User: An arginine sits on a helix of my target, a prophage protein, at the site where a nanobody is modelled to bind. What surrounds it?

Target: MKDLTLKFADRADFSAFMESIGYYDDESMQDDILIDVIGNVYKETGELTEDGEPVCVKEDGYFVNVRIINDSQISSLFDEHAVAVEHQLRSWM

Starting nanobody: QLQLVESGGGLVQAGGSMRLSCAASRNIEDYNMGWHRQAPGKQRELVAKIVDRITFYADSVKGRFTISRDNTKNTVYLQMNSLKVEDTAVYYCAAYDDGIGKPYWGQGTQVTVSS

Model: That is target R11, numbering each chain sequentially rather than by an antibody scheme. The site also includes helical residues such as F14, E19 and Y24, a strand carrying D36 and V37, and a loop ending in W92 and M93. All structures and binding effects discussed here come from computation, and none is an experimental result.

User: What happens with K to V at position 49?

Model: Binder K49, in CDR2, forms a salt bridge with target D36 and hydrogen bonds to S91 and the V37 backbone. The candidate has lower predicted affinity than the parent sequence, meaning the best design so far, and is dropped. It has no reliable pose, but valine's side chain cannot supply those polar interactions, which may explain the loss.

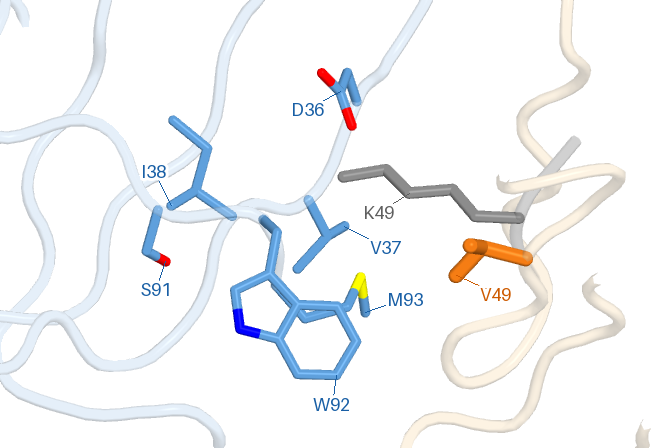
K to V at position 49, old side chain gray and new orange, with target residues including D36, V37 and S91 in blue. These views use one predicted model apiece and draw its polar contacts as dashes; the text counts only contacts that most of the models share.

User: And D to L at position 52?

Model: Binder D52, in CDR2, only grazes target R11 and S15. Predicted affinity is higher, and this becomes the parent sequence. L52 rests against target R11, F14 and S15, suggesting that the patch suits a nonpolar side chain. The pose shifts: the binder's E29 backbone hydrogen bonds to R11, and its R69 comes near that like charge. Meanwhile binder K49 loses its bonds to target D36 and V37, and binder F56 leaves D36.

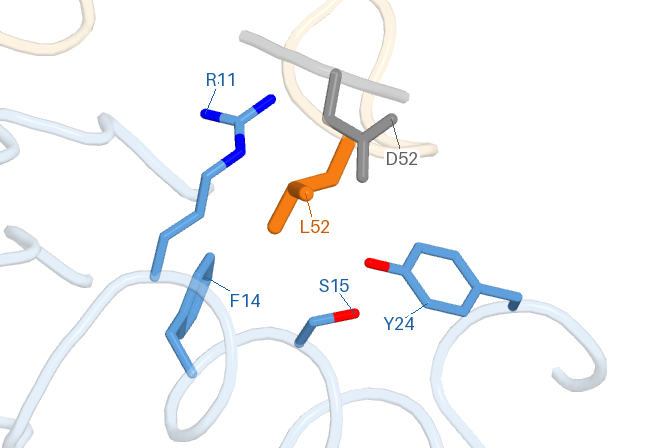
D to L at position 52, with target R11, F14 and S15.

User: What about R to W at position 53?

Model: Binder R53, in CDR2, lies against target E19 and Y24 and forms a salt bridge with E19. Tryptophan gives much lower predicted affinity and is not kept. Its placement is uncertain, though losing the charge pair is a plausible cause.

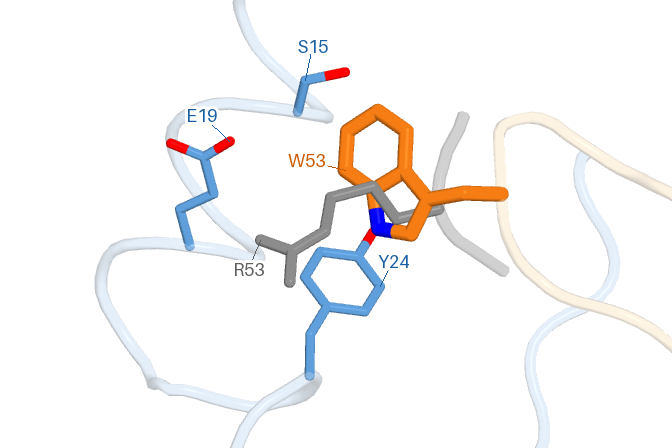
R to W at position 53, with target S15, E19 and Y24.

User: How does D to Y at position 98 fare?

Model: Binder D98, in CDR3, contacts target R11 and Y62, with a salt bridge to the first and a hydrogen bond to the second, while its backbone bonds to N40. Predicted affinity is far lower, so D98 stays. No dependable pose emerges; a bulky neutral ring probably disrupts this polar network.

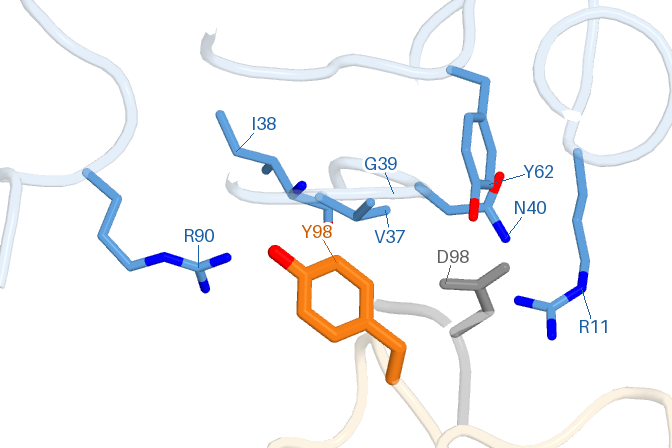
D to Y at position 98, laid onto the parent sequence's pose, with target R11, N40 and Y62.

User: What does R to Y at position 53 do?

Model: It replaces the arginine touching target E19 and Y24. The candidate comes out much lower in predicted affinity, with no settled pose. Tyrosine can hydrogen bond, but that presumably cannot replace a positive charge facing glutamate.

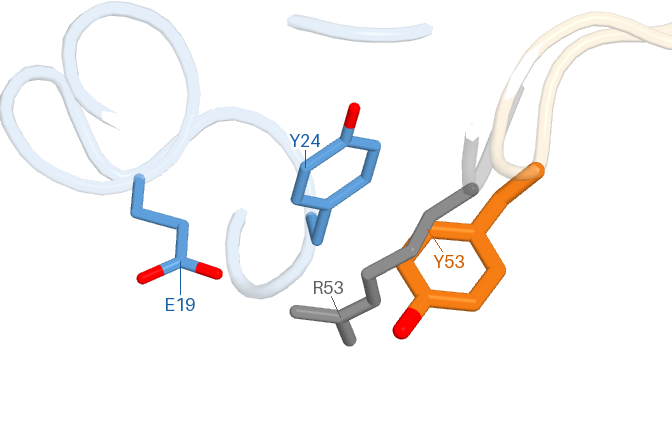
R to Y at position 53, beside target E19 and Y24.

User: And L to F at position 52?

Model: Binder L52 sits against target R11, F14 and S15. With phenylalanine, predicted affinity is far lower, so leucine remains. The complex cannot be placed reliably; the rigid ring may be too large here.

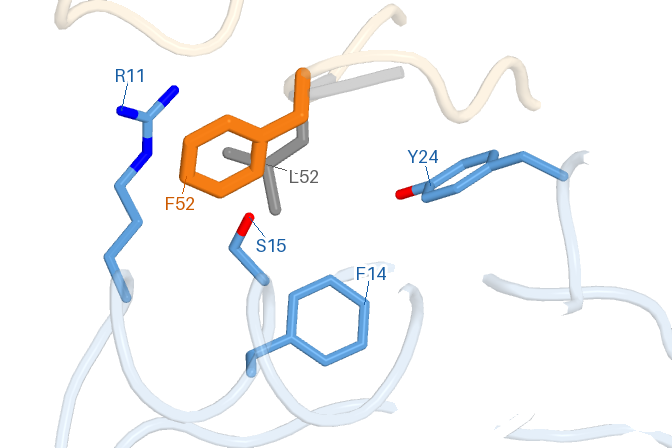
L to F at position 52, near target R11, F14 and S15.

User: What about D to Q at position 30?

Model: Binder D30, in CDR1, hardly reaches target R11. Predicted affinity is essentially unchanged, and the parent sequence stands. Q30 is equally peripheral, so the charge here seems to matter little.

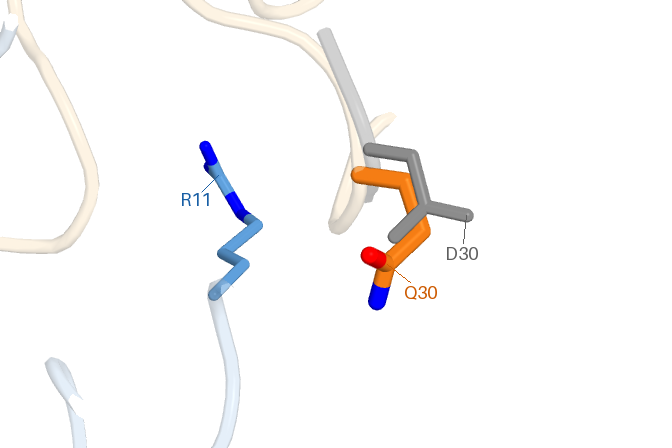
D to Q at position 30, with target R11.

User: How about R to I at position 53?

Model: The parent's arginine pairs with target E19 and leans on Y24. Isoleucine leaves predicted affinity much lower and the pose unresolved. Hydrophobic bulk alone appears insufficient.

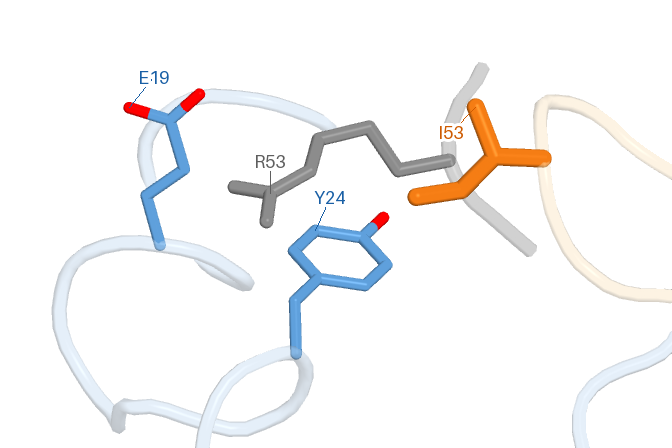
R to I at position 53, with target E19 and Y24.

User: And R to V at position 53?

Model: The same arginine contacts with target E19 and Y24 are at stake. Again predicted affinity is far lower, without a trustworthy pose. Valine likely lacks both the reach and the charge.

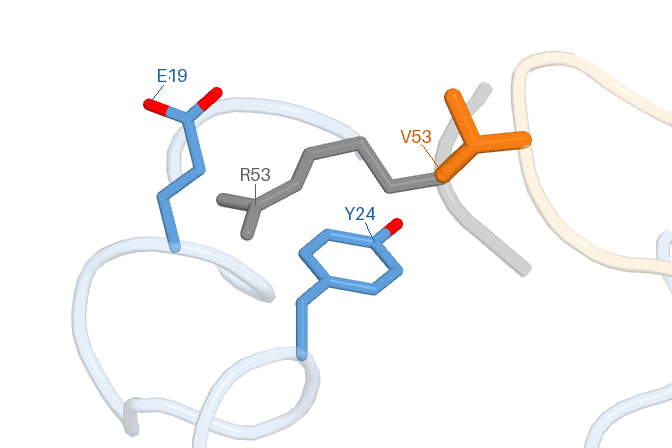
R to V at position 53, near target E19 and Y24.

User: What follows from Y to F at position 31?

Model: Binder Y31, in CDR1, makes only glancing contact with target R11. Predicted affinity stays about level, and the mutation is not carried forward. F31 remains marginal too, suggesting that the hydroxyl contributes little.

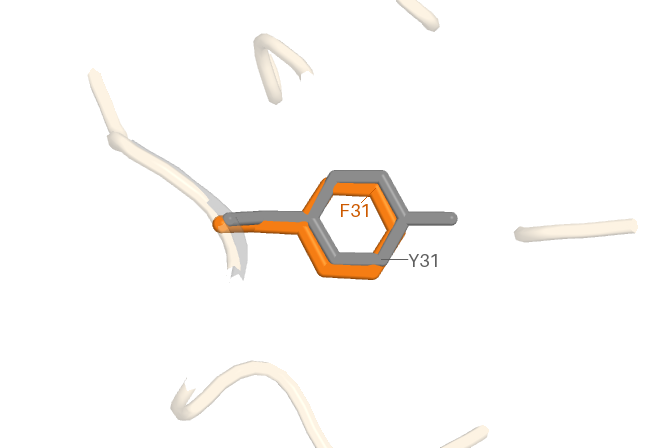
Y to F at position 31, with no target residue close enough to draw.

User: What about R to S at position 53?

Model: Binder R53 spans target Y24 and E19. Serine yields much lower predicted affinity and no clear pose. With aromatic, branched and small polar replacements all faring badly, arginine's combination of length and charge is probably what counts.

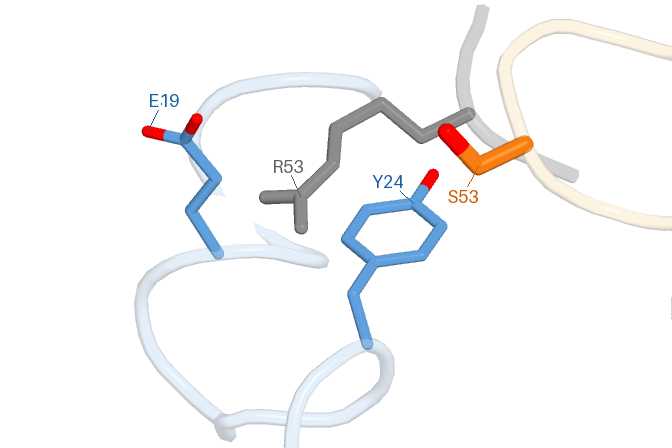
R to S at position 53, with target E19 and Y24.

User: And D to Q at position 98?

Model: Binder D98 links target R11, N40 and Y62. This candidate's predicted affinity is far lower, so aspartate is retained. The geometry is uncertain, but glutamine is longer and neutral; as with tyrosine, either size or lost charge could be responsible.

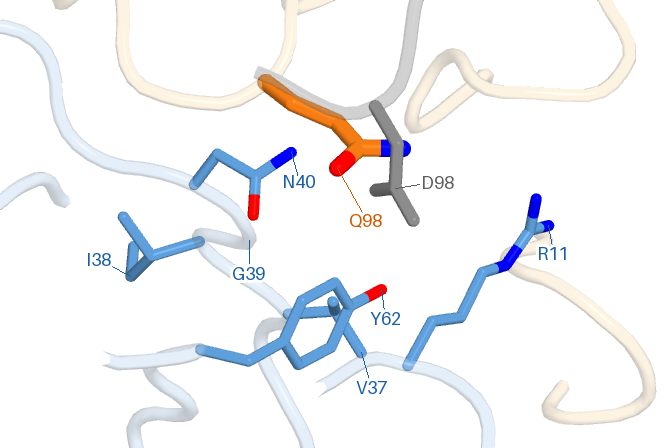
D to Q at position 98, with target R11, N40 and Y62.

User: How does N to D at position 32 fare?

Model: Binder N32, in CDR1, hydrogen bonds to target R11. The mutation brings higher predicted affinity and joins the parent sequence. D32 forms a salt bridge with R11 and touches target W92, so adding charge at nearly the same size probably helps.

The pose also shifts. Binder K49 regains its bonds to target D36 and V37, and binder F56 returns to D36. Target R11 is no longer close to binder R69, but loses its bond to the binder's E29 backbone and its salt bridge with D98.

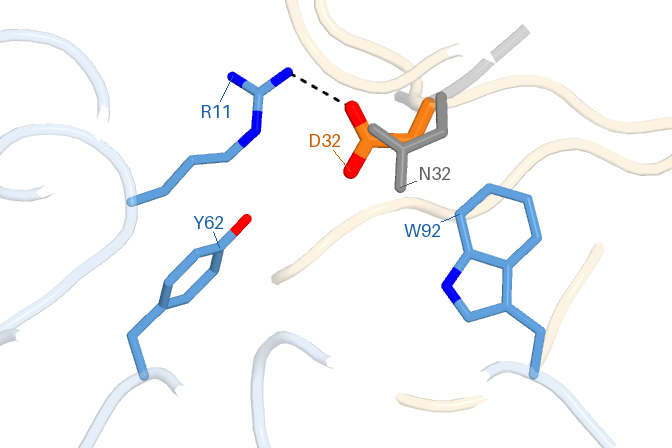
N to D at position 32, with target R11, Y62 and W92.

User: With D32 in the binder, what does L to F at position 52 do?

Model: Leucine still meets target R11, F14 and S15. Predicted affinity is lower, so L52 stays. This time F52 reaches the same residues in a shifted pose, binder D32 gains contacts with target R11 and Y62, and the binder's D30 backbone bonds to R11. These contacts do not explain the decline, though the ring may fit less comfortably.

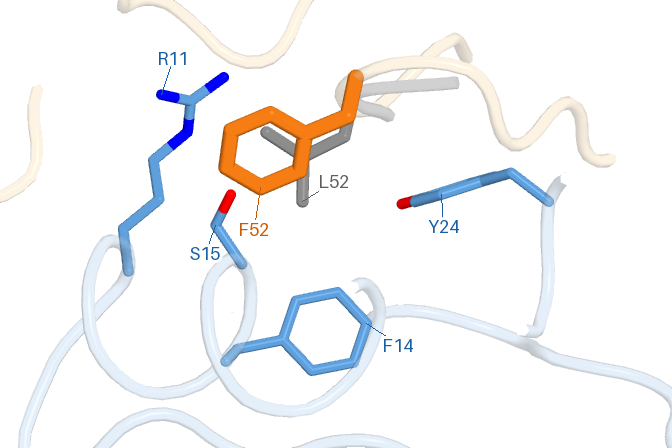
L to F at position 52, with target R11, F14, S15 and Y24.

User: What about V to L at position 51?

Model: Binder V51, in CDR2, nestles against target V37 and W92. Predicted affinity is much lower with leucine, and valine is kept. No convincing pose is found; the space may be too tight for a longer, differently branched side chain.

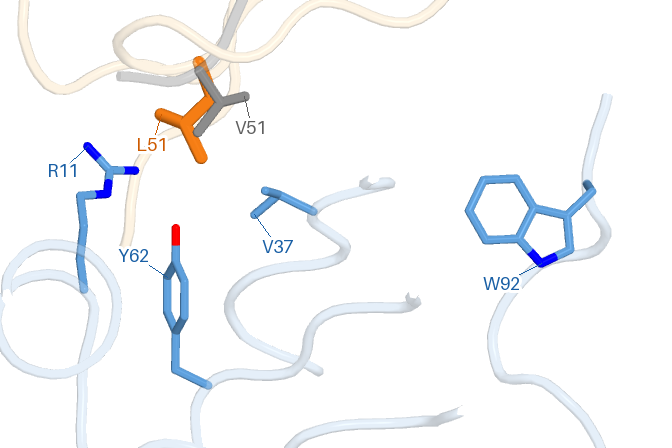
V to L at position 51, with target V37, Y62 and W92.

User: And K to R at position 49?

Model: Binder K49 bonds to target D36, S91 and the V37 backbone, and touches W92. The candidate is lower in predicted affinity and is set aside. In a shifted pose, R49 keeps only the D36 salt bridge and approaches the positive target R90. Charge alone seems insufficient, and lysine's compact tip probably fits the hydrogen bonding partners better.

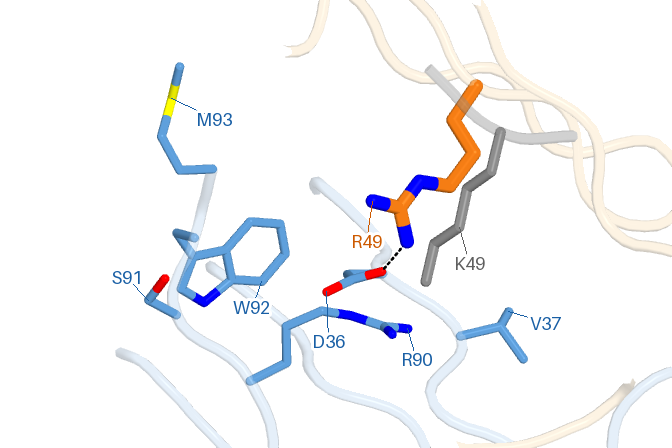
K to R at position 49, with target D36, V37, R90 and S91.

User: What happens with L to W at position 52?

Model: Binder L52 covers target R11, F14 and S15. Far lower predicted affinity results, with no reliable placement. Taken with aspartate and phenylalanine, this suggests a patch that prefers a nonpolar side chain of moderate size.

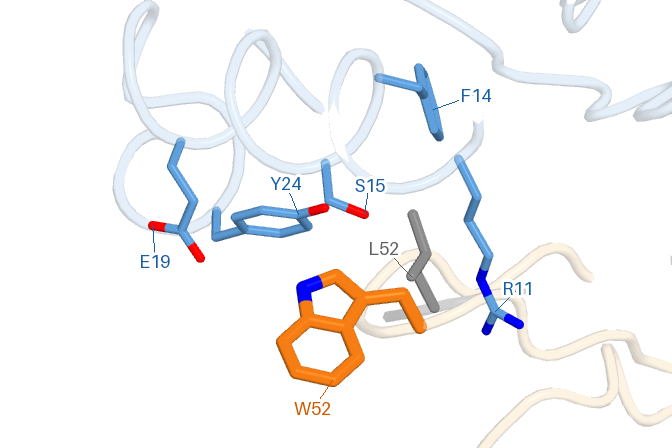
L to W at position 52, with target R11, F14, S15 and E19.

User: How about P to M at position 103?

Model: Binder P103, in CDR3, has no consistent target contact. Predicted affinity is higher with methionine, which enters the parent sequence. M103 reaches target M93, plausibly adding hydrophobic contact, although removing proline may also free the backbone. Binder K49 now touches M93 too, and binder D98 gains contact with target G39 and a backbone hydrogen bond to N40.

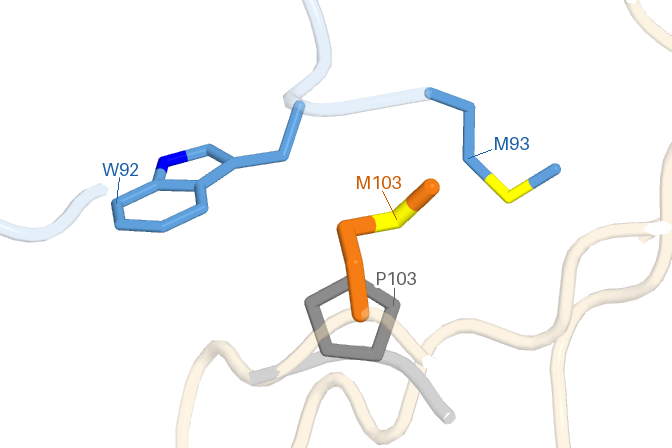
P to M at position 103, with target W92 and M93.

User: And D to L at position 32?

Model: Binder D32 holds a salt bridge with target R11. The mutation makes predicted affinity much lower and is dropped. L32 lies against target W92, as does binder K49, which leaves M93. The binder's D30 backbone bonds to R11 and its I54 meets target V37, while its D98 loses the G39 contact and a hydrogen bond to N40. The new contacts apparently cannot make up for the lost charge pair.

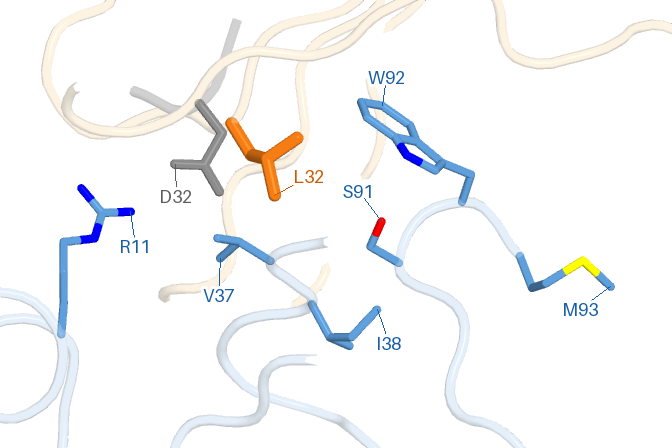
D to L at position 32, with target R11, V37 and W92.

User: Which design is best overall?

Model: It combines D to L at position 52, N to D at position 32 and P to M at position 103. Its predicted affinity is far higher than the starting nanobody's, and its interface is modelled with confidence.

Final nanobody: QLQLVESGGGLVQAGGSMRLSCAASRNIEDYDMGWHRQAPGKQRELVAKIVLRITFYADSVKGRFTISRDNTKNTVYLQMNSLKVEDTAVYYCAAYDDGIGKMYWGQGTQVTVSS

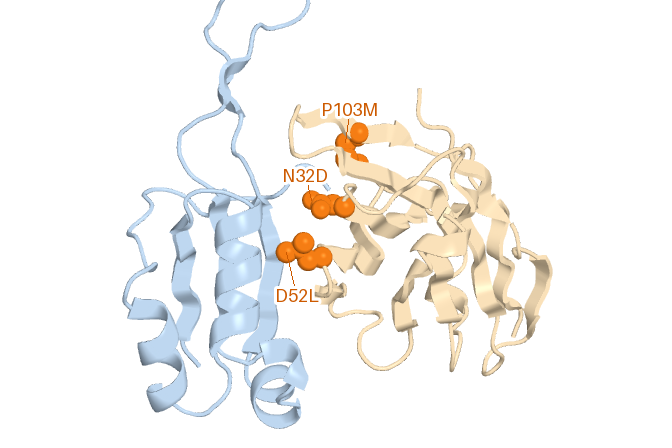
The whole final complex, target pale blue and binder pale orange, with side chains that differ from the start as orange spheres.

User: What does this target want from a binder?

Model: The predictions favor matched charges: binder D32 facing target R11, binder K49 facing target D36, and binder R53 facing target E19. They also favor aspartate at binder position 98, which in the final model engages target G39, N40 and Y42 rather than R11.

Nonpolar contacts appear to need the appropriate size: binder V51 on target V37, binder L52 against the helix at F14, and binder M103 on target M93. Binder H36, I54, F56 and Y96 also line the interface, and the backbone of positions 99 to 101 bonds to target Y42, but no candidate tests these.

The predictions argue against neutral replacements at the charged positions above, arginine at 49, leucine at 51 and large aromatic rings at 52. Conservative mutations at the peripheral binder positions 30 and 31 make little predicted difference.